The binder, a nanobody, covers a largely helical surface of a DUF7079 domain-containing protein from Plesiomonas. Tryptophans and aliphatic side chains form a hydrophobic patch there, bordered by glutamines, arginines and a loop near the N terminus. All structures and binding outcomes here are computational estimates, not measurements.

Target sequence: MPVEASIAQVQHLCEALSDIFVDNVVDYHAIAVQARAFPMGQVEQLFFEWVAPVCYANALAPVPSVWAGFEPQLLWQDICHYRQYVTGGSWLRRQRVALHVFFLRQRFAADWRELRGYLP

Starting nanobody: QVQLVESGGGLVQPGGSLRLSCAASGFTFSGYAMTWVRQAPGKGPEWIATIYTNGWKIYDDSTKGRFTISRDNAKNTLYLQMTSLKPEDTALYYCAKELSHGVDLSNIPKDYRGPGTQVTVSS

A model of the two together, with the target as the first chain:
Amino acid sequence: MPVEASIAQVQHLCEALSDIFVDNVVDYHAIAVQARAFPMGQVEQLFFEWVAPVCYANALAPVPSVWAGFEPQLLWQDICHYRQYVTGGSWLRRQRVALHVFFLRQRFAADWRELRGYLP
Amino acid sequence: QVQLVESGGGLVQPGGSLRLSCAASGFTFSGYAMTWVRQAPGKGPEWIATIYTNGWKIYDDSTKGRFTISRDNAKNTLYLQMTSLKPEDTALYYCAKELSHGVDLSNIPKDYRGPGTQVTVSS
Repeated sequence: MPVEASIAQVQHLCEALSDIFVDNVVDYHAIAVQARAFPMGQVEQLFFEWVAPVCYANALAPVPSVWAGFEPQLLWQDICHYRQYVTGGSWLRRQRVALHVFFLRQRFAADWRELRGYLP
Repeated sequence: QVQLVESGGGLVQPGGSLRLSCAASGFTFSGYAMTWVRQAPGKGPEWIATIYTNGWKIYDDSTKGRFTISRDNAKNTLYLQMTSLKPEDTALYYCAKELSHGVDLSNIPKDYRGPGTQVTVSS
């Protein structure tokens, strides 16, 4: 697997990964088809560090505002805004982000494990 | 403290190649993602590519296949190999610490970027 990607490939994978956070039956096979173009470590990084931070609240909400799928352009905008927040932050902000990622890794470990079972 | 100094720019004919370098000091280079950005006269800054600490590279669609980002952590140096250059690639090219796609490039702190190296593609 090449360790290179175009931004369009990354956007498509992030869109697919976001389906895990919608209160619906998740088609893990369809997500895996998109993810196979990437090394597993990159899929894991995108899931926990790019997508989960902007999508997790929907999965935790008693009445989720997103139930038919995240709108791709709005999702990508949220991801970019979050990446801007993470980038250029102070040491203290970077520590807070690391703790948030740790929480997301614990909370969504089972969801990741399910997806991983479809990846080679 | 943080210093980024670009070099390798110049005048080149369409179809030509250039290799840009970005020498880094004042921070642990290997611990940060590194980015190339360009800015053409009268235009806003454009993100080109980011290389992460694990070696992963993400490219803007318009330059993928023509430009290759790389790093040498032993030399604290970031590179951009450009091939098949076109007049629309004419711009000031600068490197930046940590920045990635989607960051508001108009507000990059000076200590996160270098002053840039000019690339001019003209016959």

Residues are numbered sequentially along each chain, not by an antibody scheme. The binder's CDR2 pairs its backbone with the target's loop and sets Tyr52, Trp56 and Ile58 against the patch, while CDR3 reaches toward target Trp76, Gln84 and Thr87. Each mutant is built from, and compared with, the best design so far, called the working design.

## Mutant 1: H101V

In CDR3, His101 lies against target Ile7 and Trp76. With H101V, predicted affinity improves over the starting design. Valine keeps both contacts and adds target Trp50, so a compact nonpolar group probably suits this patch better than a polar ring. The replacement is kept.

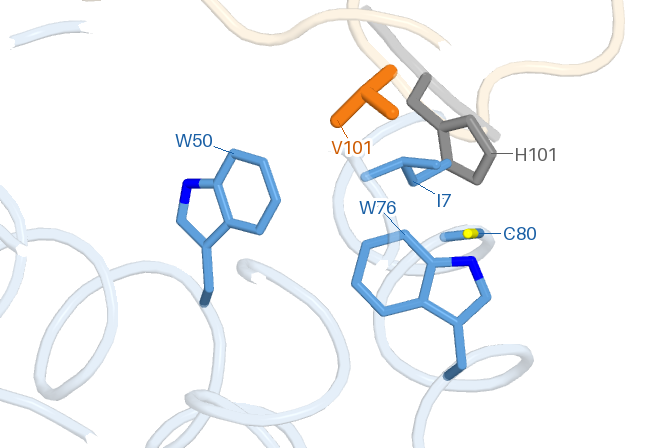
H101V beside target Ile7, Trp50, Trp76 and Cys80, with the old side chain gray, the new orange and target residues blue. Only one of the repeated predictions is pictured each time, with dashes for its possible hydrogen bonds; a bond that most other predictions lack is treated as absent in the text.

## Mutant 2: E98G

In the working design, Glu98 of CDR3 forms a salt bridge with target Arg94. The computed outcome of E98G is a gain in binding. The Gly98 backbone hydrogen-bonds to target Gln84 and Thr87, and the Ser100 backbone also bonds to Gln84. Binder Tyr52 and Ile58 regain contact with target Trp50, although Val101 leaves Ile7. Removing the side chain may let the loop settle against the helix. E98G joins H101V.

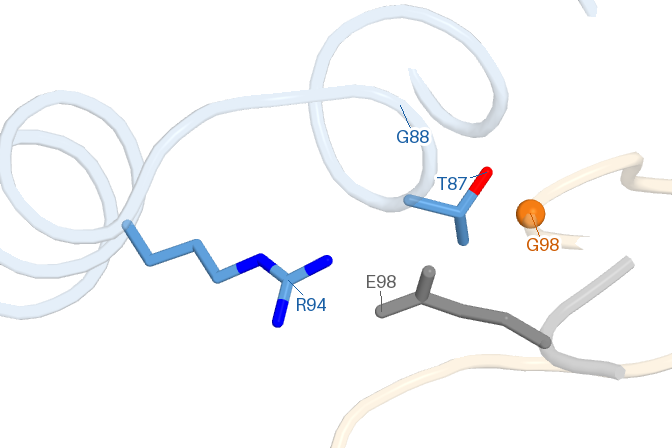
E98G beside target Thr87, Gly88 and Arg94.

## Mutant 3: Y52M

Binder Tyr52 rests on target Trp50. Y52M is expected to leave the nanobody far less able to bind. Methionine still meets Trp50, but despite new contacts elsewhere, binder Gly98 loses its hydrogen bonds and Ser100 leaves target Arg83. The rigid ring may help position CDR3.

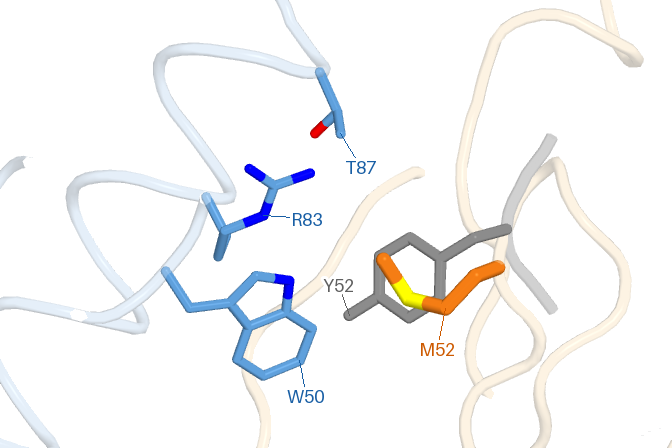
Y52M beside target Trp50, Arg83 and Thr87.

## Mutant 4: L99P

Leu99 of CDR3 only grazes target Gln84. With L99P, predicted affinity falls sharply. Proline reaches target Thr87, but its neighbours lose their hold: Gly98 its hydrogen bonds, and Ser100 its contact with target Arg83. The replacement probably distorts the loop.

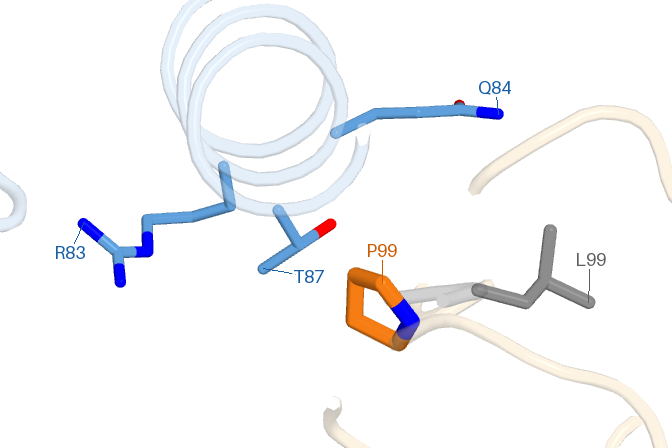
L99P beside target Arg83, Gln84 and Thr87.

## Mutant 5: V101E

Binder Val101 sits against target Trp50 and Trp76. The modelled outcome of V101E is a large loss of binding. Glutamate touches both rings and target Ile7, but the CDR3 backbone bonds to target Gln84 disappear. Burying a charge among nonpolar groups is likely costly.

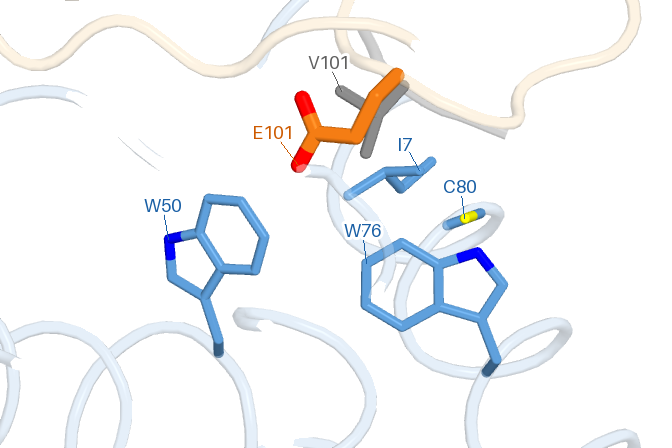
V101E beside target Ile7, Trp50, Trp76 and Cys80.

## Mutant 6: L99D

L99D puts an acid in place of the binder leucine that brushes target Gln84. The mutant is predicted to be less able to bind. Aspartate gains a salt bridge with target Arg83, yet the same neighbouring contacts vanish as with proline. Leucine thus seems to matter mainly for loop shape.

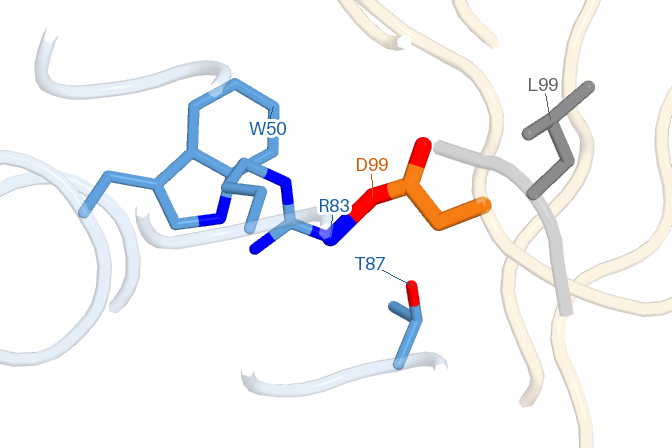
L99D beside target Trp50, Arg83 and Thr87, with the old binder laid onto the new pose.

## Mutant 7: G31T

Gly31 of CDR1 hydrogen-bonds through its backbone to target Arg94. With G31T, predicted affinity stays about the same. The bond persists, presumably because it needs no particular side chain. The working design keeps glycine.

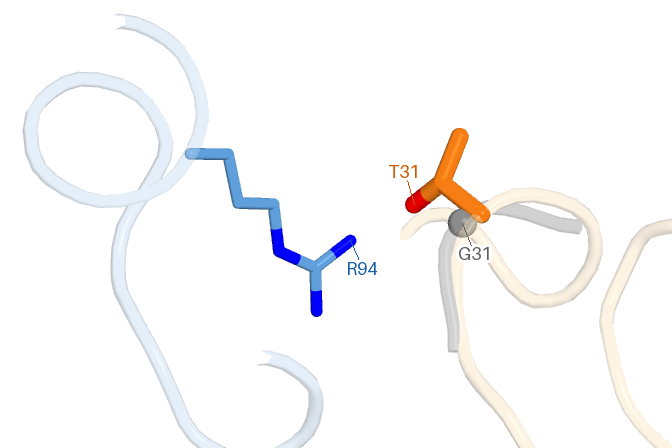
G31T beside target Arg94.

## Mutant 8: N54W

Asn54 of CDR2 hydrogen-bonds to target Gln45. The computed outcome of N54W is a loss of binding. Tryptophan also bonds to Gln45 and leans against it, so the contacts do not explain the decline.

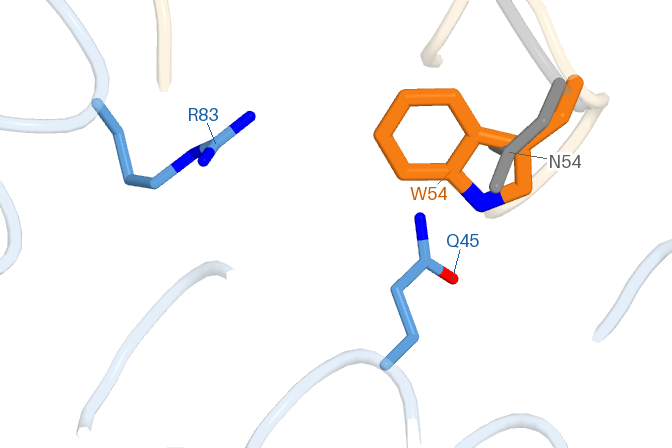
N54W beside target Gln45 and Arg83.

## Mutant 9: K57R

Lys57 of CDR2 lies along target Glu4 and pairs its backbone with Ala5. K57R is expected to leave the nanobody about as able to bind. Arginine adds a salt bridge to target Glu4 and a backbone bond to Val3, perhaps worth little in competition with water. Lysine stays.

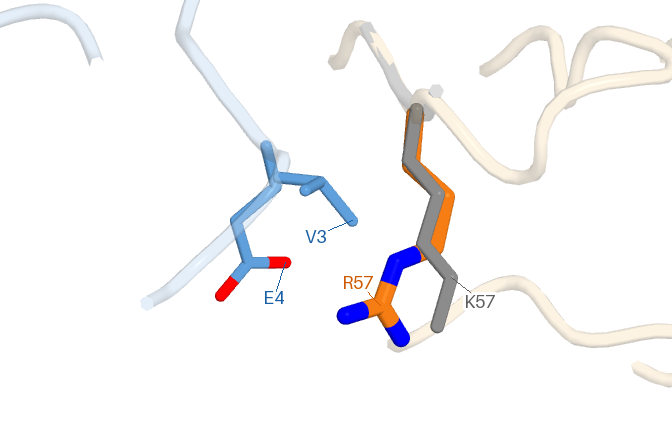
K57R beside target Val3 and Glu4.

## Mutant 10: G102P

Gly102 of CDR3 makes only glancing contact with target Cys80. With G102P, predicted affinity drops steeply. Proline itself adds no contact, and although binder Val101 reaches Cys80, Ile58, Gly98 and Ser100 lose their links to target Trp50, Gln84 and Arg83, respectively. The loop may need glycine's backbone freedom.

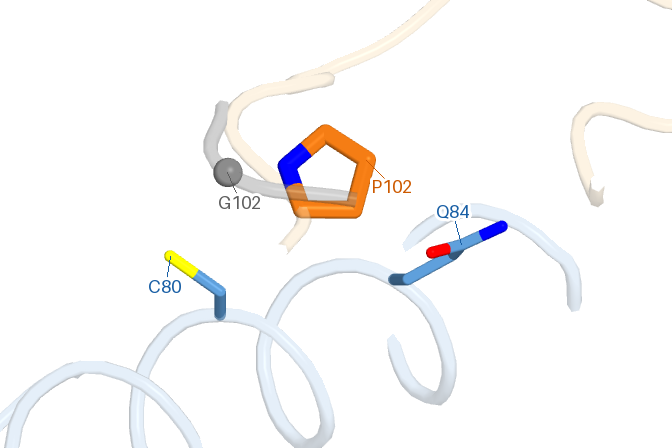
G102P beside target Cys80 and Gln84.

## Mutant 11: G102W

G102W places a bulky ring at the same binder position near target Cys80. The modelled outcome is a large loss of binding. Tryptophan meets target Gln84, which loses its contacts with binder Gly98, Ser100 and Val103, and gains elsewhere do not compensate. Both replacements suggest that this position needs a small, flexible residue.

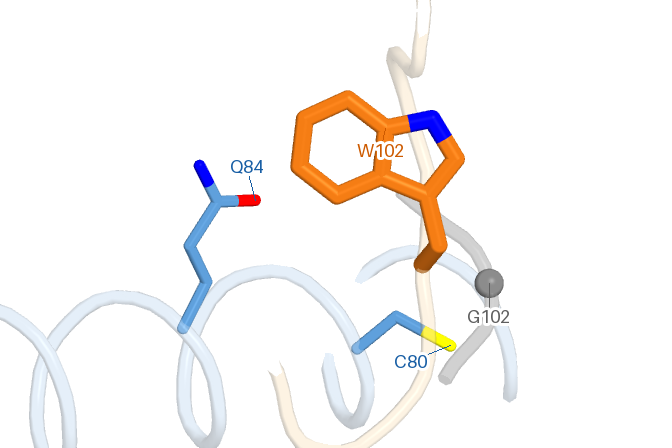
G102W beside target Cys80 and Gln84.

## Mutant 12: Y32Q

Tyr32 of CDR1 leans on target Arg94. The Y32Q mutant is predicted to bind about as well as the working design. Glutamine scarcely reaches Arg94, and binder Gly98 loses its bond to target Thr87, so neither contact appears essential. Tyrosine is retained.

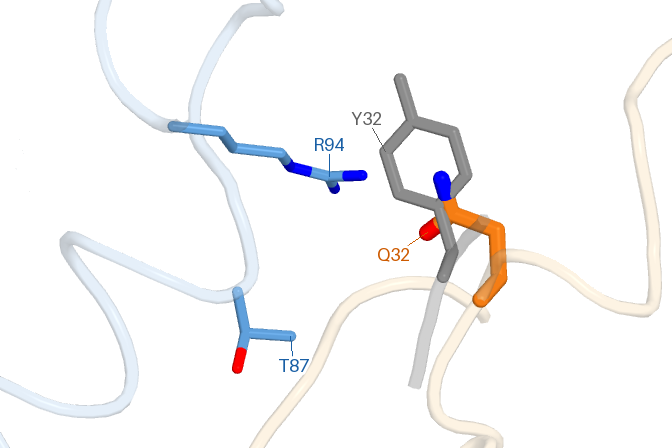
Y32Q beside target Thr87 and Arg94.

## Mutant 13: G31D+W56M

Binder Gly31 bonds through its backbone to target Arg94, while Trp56 bonds to the backbone of target Val3 and covers Val10, Gln42, Leu46 and Trp50. With G31D+W56M, predicted affinity improves. Aspartate forms a salt bridge with Arg94, and methionine fits against target Gln42, Gln45, Leu46 and Trp50. Charge pairing, a more adaptable hydrophobic chain, or both may be responsible. Both replacements enter the working design.

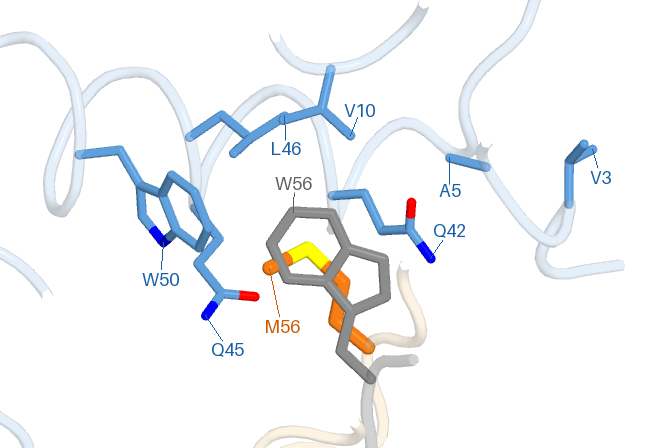
W56M beside target Val3, Ala5, Val10, Gln42, Gln45, Leu46 and Trp50.

## Mutant 14: K57G+S100T

Binder Lys57 touches target Glu4, and Ser100 touches target Arg83 while its backbone bonds to Gln84. K57G+S100T is expected to leave the nanobody much less able to bind. The complex cannot be modelled reliably, so its contacts are unknown. Glycine might loosen CDR2, or branched threonine might crowd CDR3.

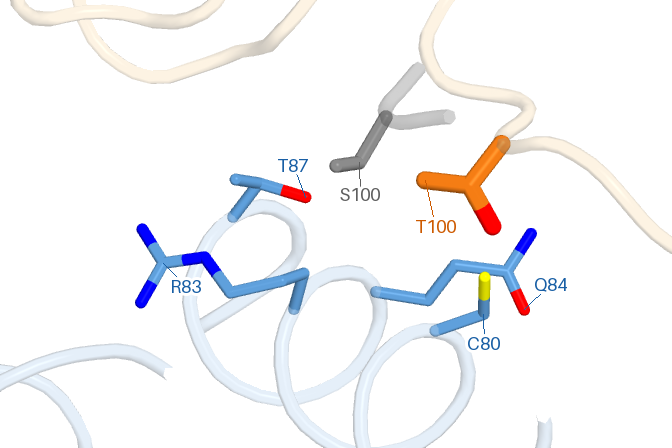
S100T beside target Cys80, Arg83, Gln84 and Thr87.

## Mutant 15: N54D+M56R

Binder Asn54 bonds to target Gln45, and Met56 spans target Gln42, Gln45, Leu46 and Trp50. With N54D+M56R, predicted affinity is greatly diminished. No trustworthy bound arrangement emerges. A charge against the hydrophobic patch is a plausible cause, but the replacements cannot be judged separately.

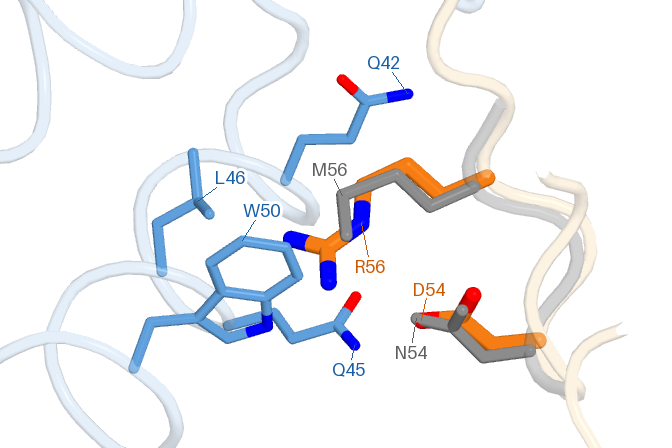
N54D+M56R laid onto the earlier design's pose, beside target Gln42, Gln45, Leu46 and Trp50.

## Mutant 16: K57Y+I58Y

Binder Lys57 meets target Glu4, and Ile58 nestles among target Ile7, Val10 and Trp50. The computed outcome of K57Y+I58Y is a large loss of binding. Tyr57 hardly reaches Glu4, while Tyr58 keeps isoleucine's partners and bonds to target Gln42. Binder Met56 leaves target Leu46 and Trp50, and Tyr59 trades its pairing with target Ala5 for a bond to the Glu4 backbone. The added bulk may displace CDR2.

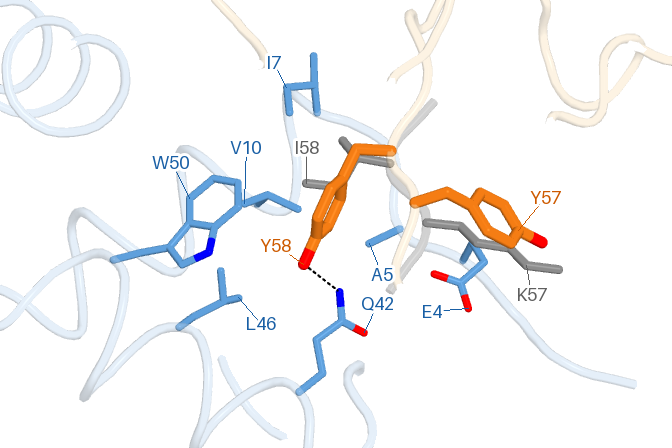
K57Y+I58Y beside target Glu4, Ala5, Ile7, Val10, Gln42, Leu46 and Trp50.

## Mutant 17: V101E

Binder Val101 still touches target Trp50 and Trp76 in the design carrying G31D+W56M. V101E is predicted to leave this binder far less able to bind. Glutamate retains only Trp50, binder Asp31 loses its salt bridge, and Ser100 parts from target Arg83 and Gln84. The patch appears to reject this charge in either background.

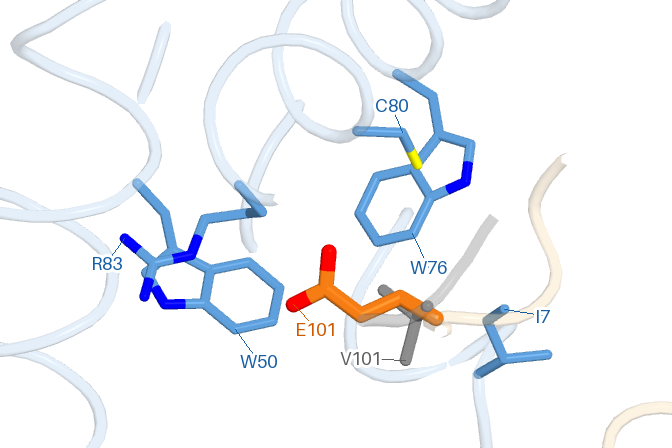
V101E beside target Ile7, Trp50, Trp76, Cys80 and Arg83.

## Mutant 18: M56Q+I58M

Binder Met56 covers target Gln42, Gln45, Leu46 and Trp50, and Ile58 covers target Ile7, Val10 and Trp50. With M56Q+I58M, predicted affinity falls far below that of the working design. Glutamine keeps only Trp50, while Met58 adds target Trp76. Poorer packing at position 56 or the loss of isoleucine's branched shape could be the cause.

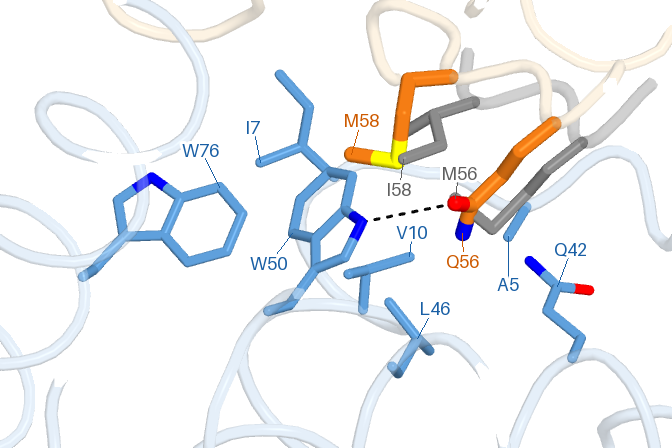
M56Q+I58M beside target Ala5, Ile7, Val10, Gln42, Leu46, Trp50 and Trp76.

## What the target wants

The best design carries G31D+W56M+E98G+H101V. Its interface is modelled with confidence, and it is predicted to bind far better than the start.

Final nanobody: QVQLVESGGGLVQPGGSLRLSCAASGFTFSDYAMTWVRQAPGKGPEWIATIYTNGMKIYDDSTKGRFTISRDNAKNTLYLQMTSLKPEDTALYYCAKGLSVGVDLSNIPKDYRGPGTQVTVSS

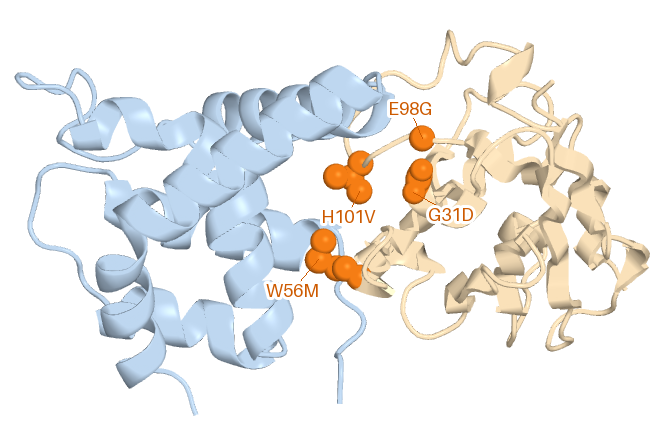
The final complex, with the target pale blue, the binder pale orange and side chains that differ from the start as orange spheres.

The predictions favor a hydrophobic cluster around target Trp50: an aromatic ring at binder position 52, methionine at 56, isoleucine at 58 and compact valine at 101. At its rim, binder Tyr59 pairs with the backbone of the target's loop, Asn54 bonds to target Gln45, and Asp31, assessed only together with Met56, pairs with target Arg94. In CDR3, they favor glycines at 98 and 102 and leucine at 99, which apparently let the backbone reach target Gln84.

The changes to avoid are an acid at 101, methionine at 52, proline or aspartate at 99, proline at 102, and bulk at 54 or 102. Polar residues at 56 and substitutes for Ile58 also fare poorly, though only paired replacements test them. A new contact seems to bring little predicted benefit when it costs the backbone bonds that seat CDR3.